Q: A tryptophan on one of the target's strands marks this site, along with a tyrosine and a loop bearing neighbouring asparagines. The target is a dinitrogenase iron-molybdenum cofactor biosynthesis domain-containing protein from Bacteroidota, and the binder is a nanobody.

Target: MMKKIAIPTDNNVSISDNFGKARWFKIISVEENHLETLDYIENKTHAYDPESRQSYEAIMSALKDCEVIITRNMGKGIQEELQSVNKKVIFTKEIQMDAAVDSFIRGSQTKK

Starting binder: EVQLVESGGGLVQAGGSLRLSCVASGIPKKRYVMAWYRQPPGNERDWVATIIRDKGHEADSVKGRFTVSRDNAKNTLYLQMNSLEPEDTATYYCWDETNKIWGQGTLVTVSS

How should I read your answers?

A: Every structure and binding effect here is computed, so none is an experimental finding. Each step is compared with the best design so far. Numbering is sequential along each chain and follows no antibody scheme.

Q: The binder's Ile52, in CDR2, rests against the target's Trp24 and Tyr40. Is I52F a help, a hindrance or neither?

A: A predicted hindrance. The variant finds no reliable placement on the target, perhaps because a rigid phenyl ring is too bulky beside those aromatics.

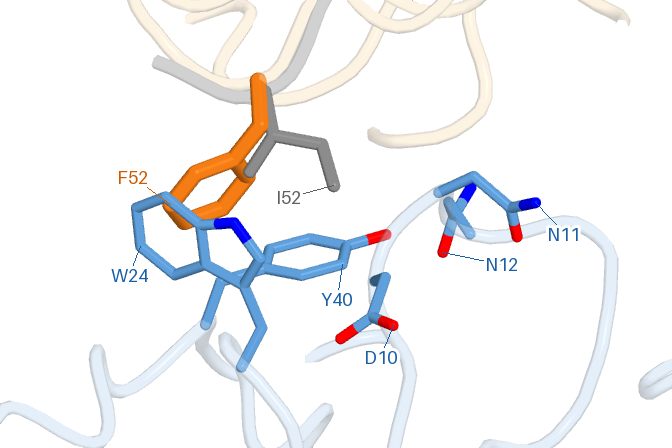
I52F overlaid on the earlier pose, with the old side chain gray, the new one orange and target residues, including Trp24 and Tyr40, blue. Each close-up shows one of several predicted models, with close polar atoms joined by dashes; the text follows the consensus of the predictions, so the two can differ.

Q: Imagine I52T instead, against the same rings. How would affinity compare?

A: It is predicted to be lower, with no dependable pose. Threonine keeps the branching but is smaller and polar, so it probably covers the rings less well.

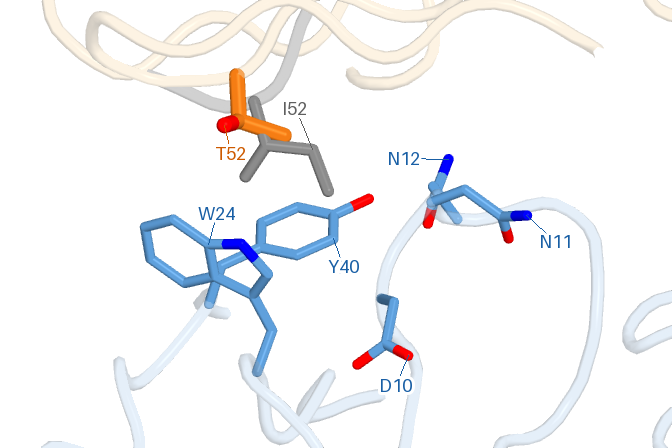
I52T overlaid on the earlier pose, near target Trp24 and Tyr40.

Q: The binder's Lys55, in CDR2, touches target Trp24, forms a salt bridge with Glu42 and lies near the like-charged Arg23. Would K55H leave binding unaffected?

A: Yes, essentially, in the model. Histidine keeps only the Trp24 contact, so losing an attraction and a repulsion may even out. Lysine stays.

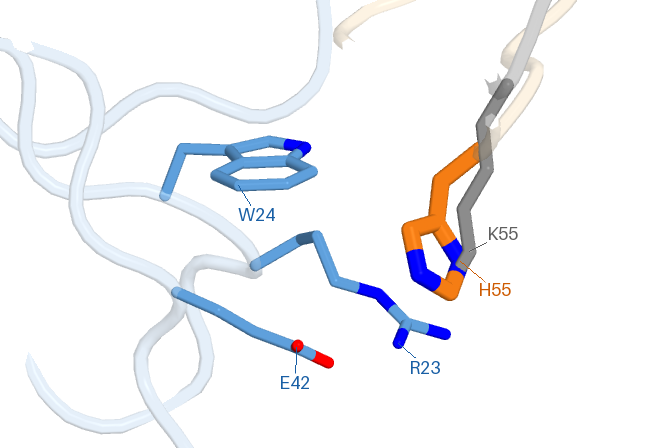
K55H with target Arg23, Trp24 and Glu42.

Q: In CDR3, the binder's Glu97 makes a salt bridge to target Lys26 and a hydrogen bond to Tyr40. Is binding diminished by E97D?

A: Yes, predicted binding drops, and the pose becomes uncertain. In this design, the shorter acid may fail to reach those partners.

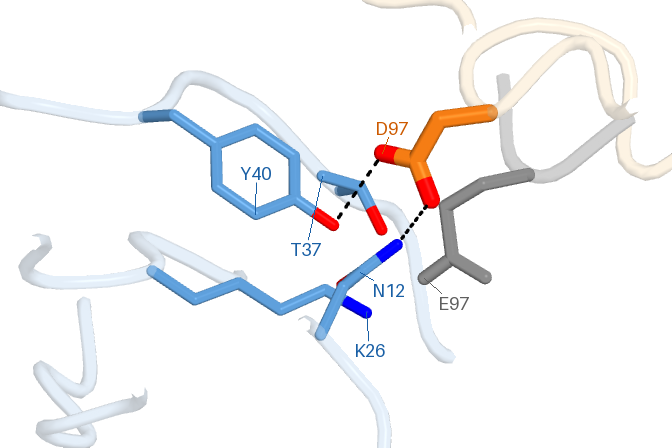
E97D with target Asn12, Lys26 and Tyr40.

Q: Does E97K, replacing that same partner of Lys26 and Tyr40, outperform the best design so far?

A: No, it is predicted to underperform. No trustworthy pose emerges, but a positive charge near the target's Lys26 would plausibly turn attraction into repulsion.

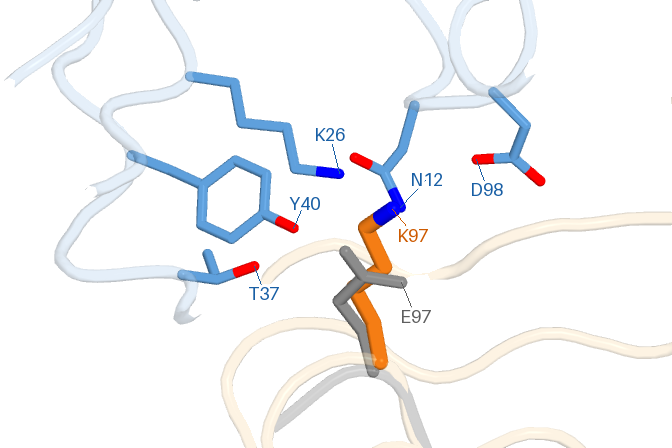
E97K overlaid on the earlier pose, near target Lys26, Tyr40 and Asp98.

Q: And your verdict on E97L, at the same spot?

A: A hindrance, by prediction, again without a settled pose. Leucine can form neither the salt bridge nor the hydrogen bond, which may explain it.

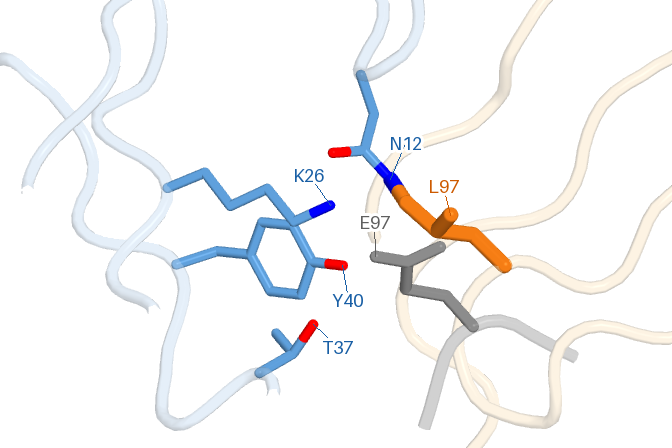
E97L with target Asn12, Lys26 and Tyr40.

Q: The binder's Val33, in CDR1, nestles against target Asn12 and Tyr40. How would a version differing only by V33L compare?

A: Its computed affinity is lower and its placement unclear. The space may suit only a compact side chain.

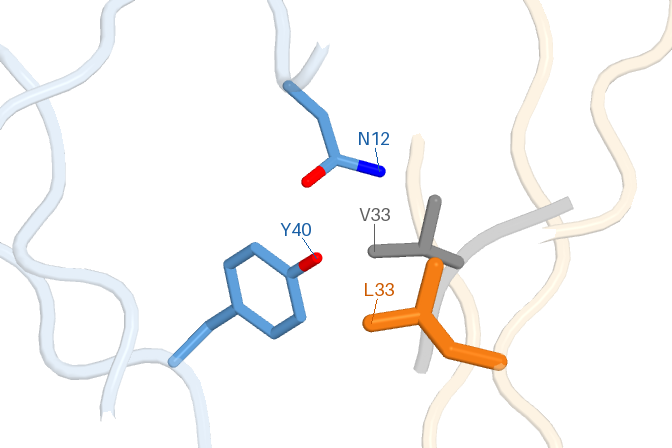
V33L with target Asn12 and Tyr40.

Q: V33I with I52L alters both that Asn12 and Tyr40 contact and the packing against target Trp24 and Tyr40. Is binding unaffected?

A: No, it is expected to drop, and the model cannot place the binder reliably. Both substitutions remain hydrophobic, suggesting that shape matters, though neither can be blamed individually.

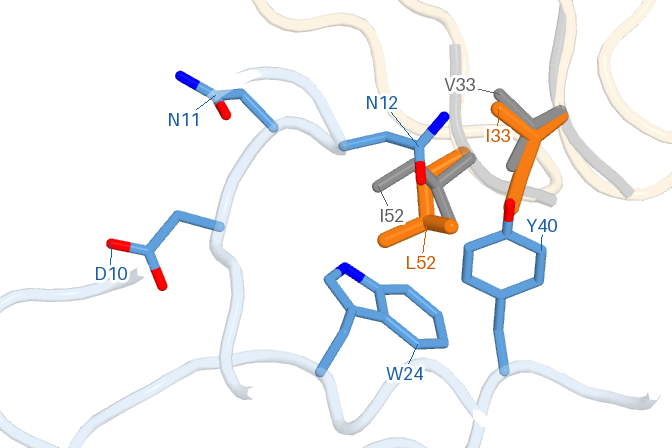
V33I and I52L overlaid on the earlier pose, near target Asn12, Trp24 and Tyr40.

Q: The binder's Tyr32, in CDR1, leans on target Tyr40, while its Glu97 engages Tyr40 and Lys26. Does Y32R with E97T diminish binding?

A: Yes, in the prediction, with no convincing pose. Losing the glutamate's contacts could be enough, so the arginine's effect is unknown.

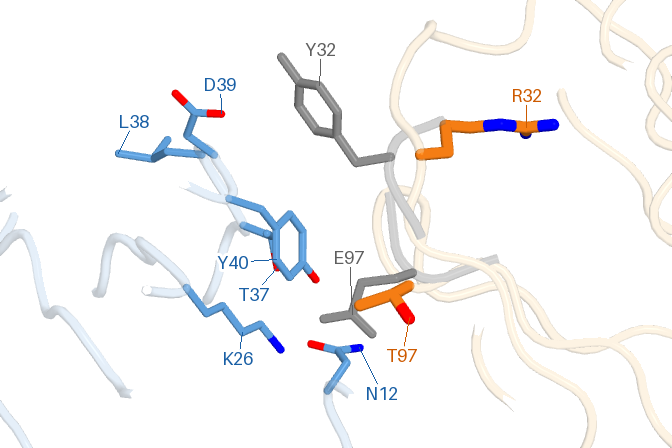
Y32R and E97T overlaid on the earlier pose, near target Lys26, Asp39 and Tyr40.

Q: The binder's Arg53, in CDR2, lies against target Trp24, pairs with Asp39 and hydrogen-bonds to the backbone of Tyr40. Does R53S outperform the best design so far?

A: No, modelled performance is on par. Serine retains just the Trp24 contact, suggesting that the arginine's polar links bring little net benefit. The substitution is not kept.

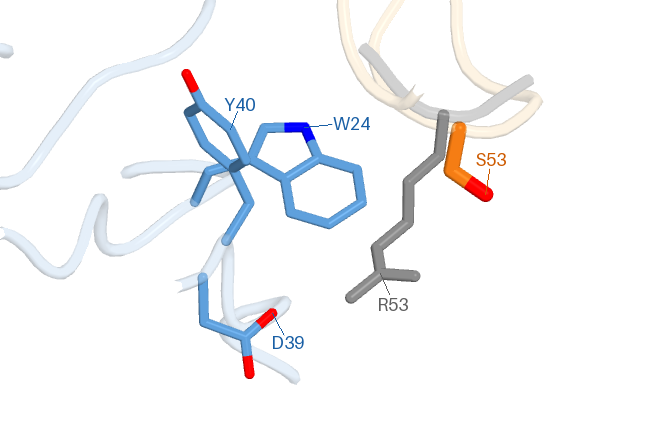
R53S with target Trp24, Asp39 and Tyr40.

Q: Back at the binder's Ile52, against target Trp24 and Tyr40, does I52S help, hinder or do neither?

A: It hinders predicted binding and leaves the pose unresolved. Small, polar serine probably gives up hydrophobic packing. The starting sequence remains the best design so far.

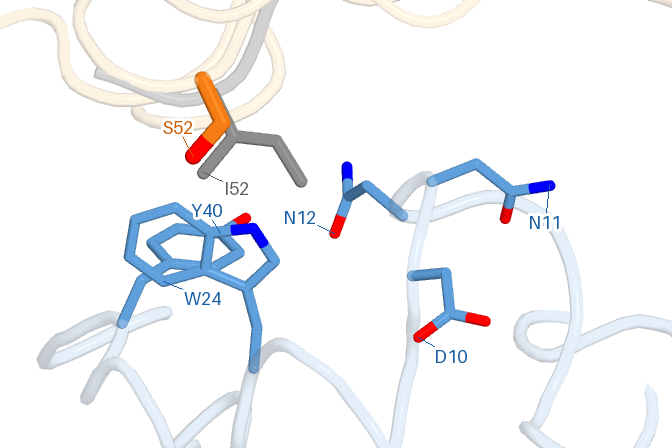
I52S overlaid on the earlier pose, near target Trp24 and Tyr40.

Q: The binder's His57, in CDR2, touches target Asp10 and hydrogen-bonds to its backbone. Imagine only H57D changes. How does affinity compare?

A: It is predicted to be far higher, and H57D is carried forward. Asp57 sits against target Asp10 and Asn11 and hydrogen-bonds to Asn11, while the backbone of binder Gly56 gains a hydrogen bond to target Arg23. The salt bridges from binder Lys55 to Glu42 and from binder Glu97 to Lys26 disappear. A better fit against the target's loop seems to outweigh those losses and the like charge of Asp10.

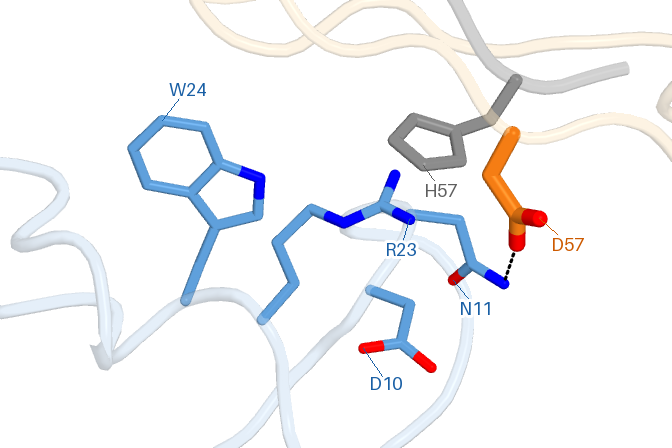
H57D with target Asp10, Asn11, Arg23 and Trp24.

Q: The binder's Arg53 still engages target Trp24, Asp39 and Tyr40, but its Glu97 now only grazes Asn12, Lys26 and Tyr40. Would R53Y with E97D leave binding unaffected?

A: No, predicted binding rises, and both are kept. Tyr53 lies against target Trp24 and Tyr40 and hydrogen-bonds to Asp39, while Asp97 hydrogen-bonds to target Asn12. Aromatic packing and the new polar link could each contribute, but this step cannot separate them. E97D alone fares worse in the starting design; here it has no salt bridge left to lose, which may be the difference.

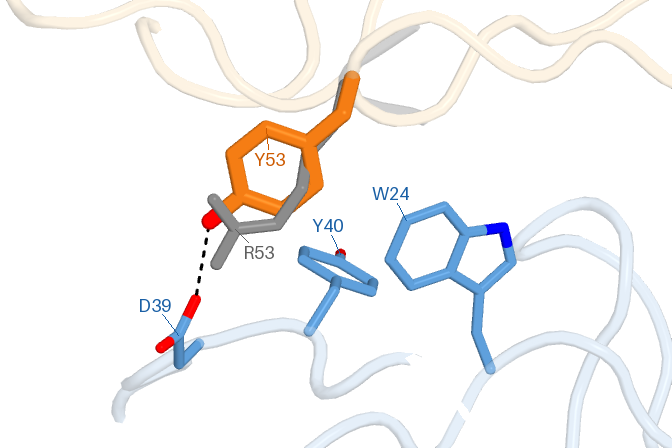
R53Y with target Trp24, Asp39 and Tyr40.

Q: The binder's Val33 meets target Asn12 and Tyr40, and its Asp57 meets Asp10 and Asn11. Is binding diminished by V33M with D57L?

A: Yes, greatly, according to the model, and no credible pose remains. Methionine may crowd its neighbours, and leucine's side chain cannot hydrogen-bond to Asn11. Either or both could be responsible.

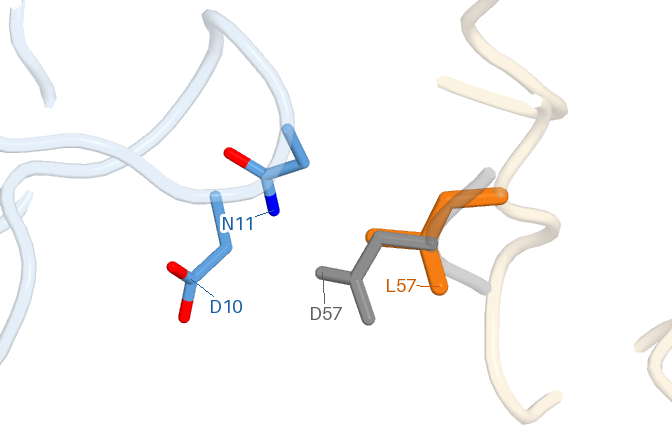
D57L with target Asp10 and Asn11.

Q: The binder's Tyr32 still rests on target Tyr40. Does Y32I outperform the best design so far?

A: Yes, it is predicted to, and it is carried forward. Isoleucine also rests on Tyr40, so the contacts do not explain the gain, though a ring appears unnecessary here.

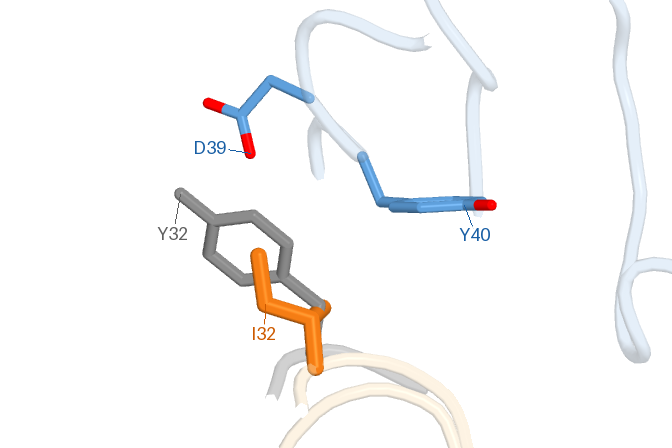
Y32I with target Asp39 and Tyr40.

Q: The binder's Asp57 hydrogen-bonds to target Asn11 and sits beside the like-charged Asp10. What is your verdict on D57N?

A: A predicted hindrance. Asparagine only brushes Asp10 and Asn11. Binder Ile52 also loses a contact with target Asn11, and binder Lys55 one with target Arg23. The carboxylate may hold this stretch of CDR2 in place better than a neutral amide, despite the nearby acid.

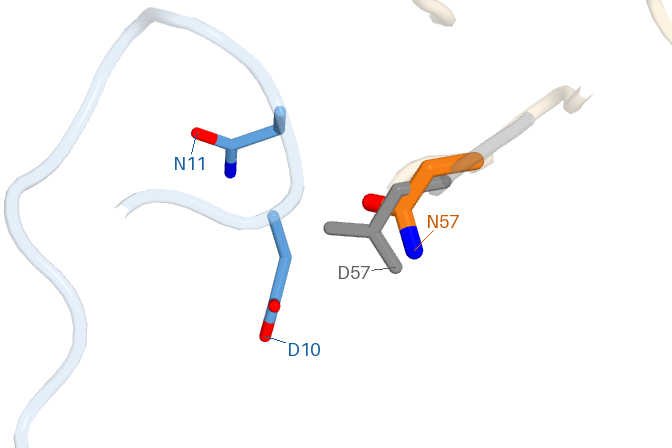
D57N with target Asp10 and Asn11.

Q: The binder's Gly56, in CDR2, now scarcely reaches target Arg23, and its Asp97 hydrogen-bonds to Asn12. How would a version with G56P and D97H compare?

A: Its computed affinity is far lower. Pro56 has no consistent target contact, His97 keeps the Asn12 bond, and binder Tyr53 comes away from target Tyr40. Proline restricts the backbone and may distort CDR2, though this step alone cannot assign blame.

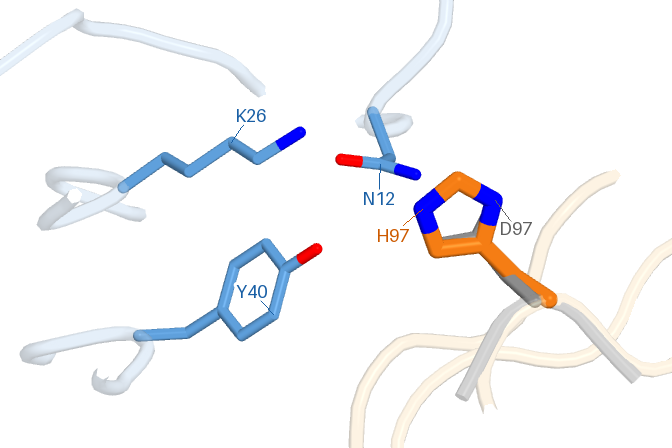
D97H with target Asn12, Lys26 and Tyr40.

Q: The binder's Lys55 lies along target Arg23 and Trp24, and its Asp97 still bonds to Asn12. Does K55Q with D97H leave binding unaffected?

A: No, it is expected to drop. Yet Gln55 hydrogen-bonds to target Arg23 and Glu42 and still touches Trp24, while His97 bonds to Asn12. These contacts do not account for the loss.

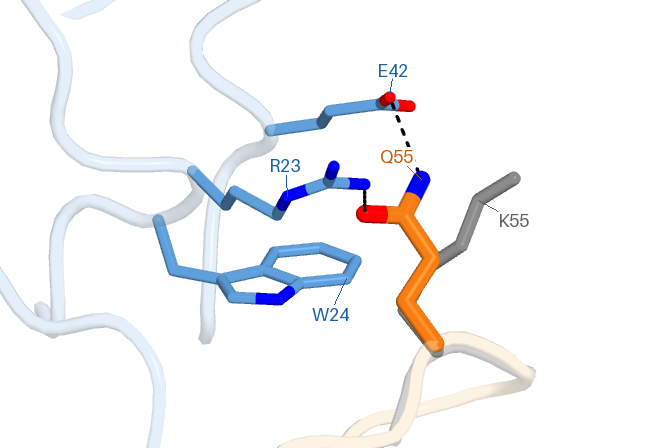
K55Q with target Arg23, Trp24 and Glu42.

Q: Is binding diminished by D97H alone, replacing that partner of target Asn12?

A: Yes, in the prediction. The Asn12 hydrogen bond survives, so aspartate's size or charge may be what matters in this design. D97H could therefore explain the loss when paired with K55Q, while the much larger loss with G56P suggests that proline does additional harm.

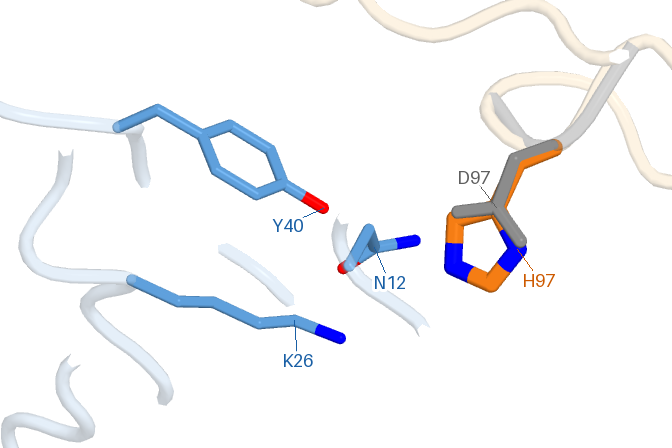
D97H with target Asn12, Lys26 and Tyr40.

Q: Which design is best overall?

A: The one carrying Y32I, R53Y, H57D and E97D. It is predicted to bind far better than the start, with moderate confidence in its modelled interface. Whether it really binds is unknown.

Final binder: EVQLVESGGGLVQAGGSLRLSCVASGIPKKRIVMAWYRQPPGNERDWVATIIYDKGDEADSVKGRFTVSRDNAKNTLYLQMNSLEPEDTATYYCWDDTNKIWGQGTLVTVSS

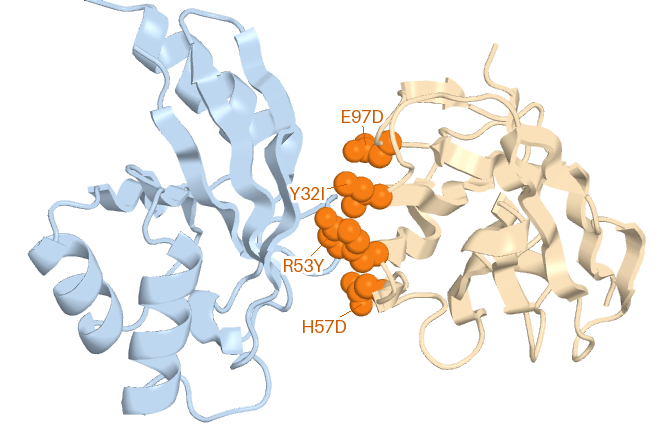
The final complex, with the target pale blue, the binder pale orange and the side chains that differ from the start as orange spheres.

Q: So what does this target want from a binder?

A: The predictions favor well-fitted hydrophobic cover for the target's Trp24 and Tyr40. On the binder, that means isoleucine at 52, valine at 33 and isoleucine rather than tyrosine at 32. Tyr53 touches both rings and bonds to target Asp39, although its benefit appears only together with Asp97. Lys55 also covers Trp24, and histidine does about as well there in the starting design.

At the target's loop, they favor short polar partners: above all Asp57 for Asn11, and, once that is present, Asp97 for Asn12. The binder's Thr50 bonds to the backbone of Asn11, and its framework Trp47 rests on Asn11 and Val13, but no step tests either position.

They disfavor an aromatic or small polar residue at binder position 52, a longer side chain at 33, a neutral replacement for Asp57, lysine, leucine or histidine at 97, and probably proline at 56. Salt bridges need not be preserved for their own sake, since the best predicted design keeps none of the original ones.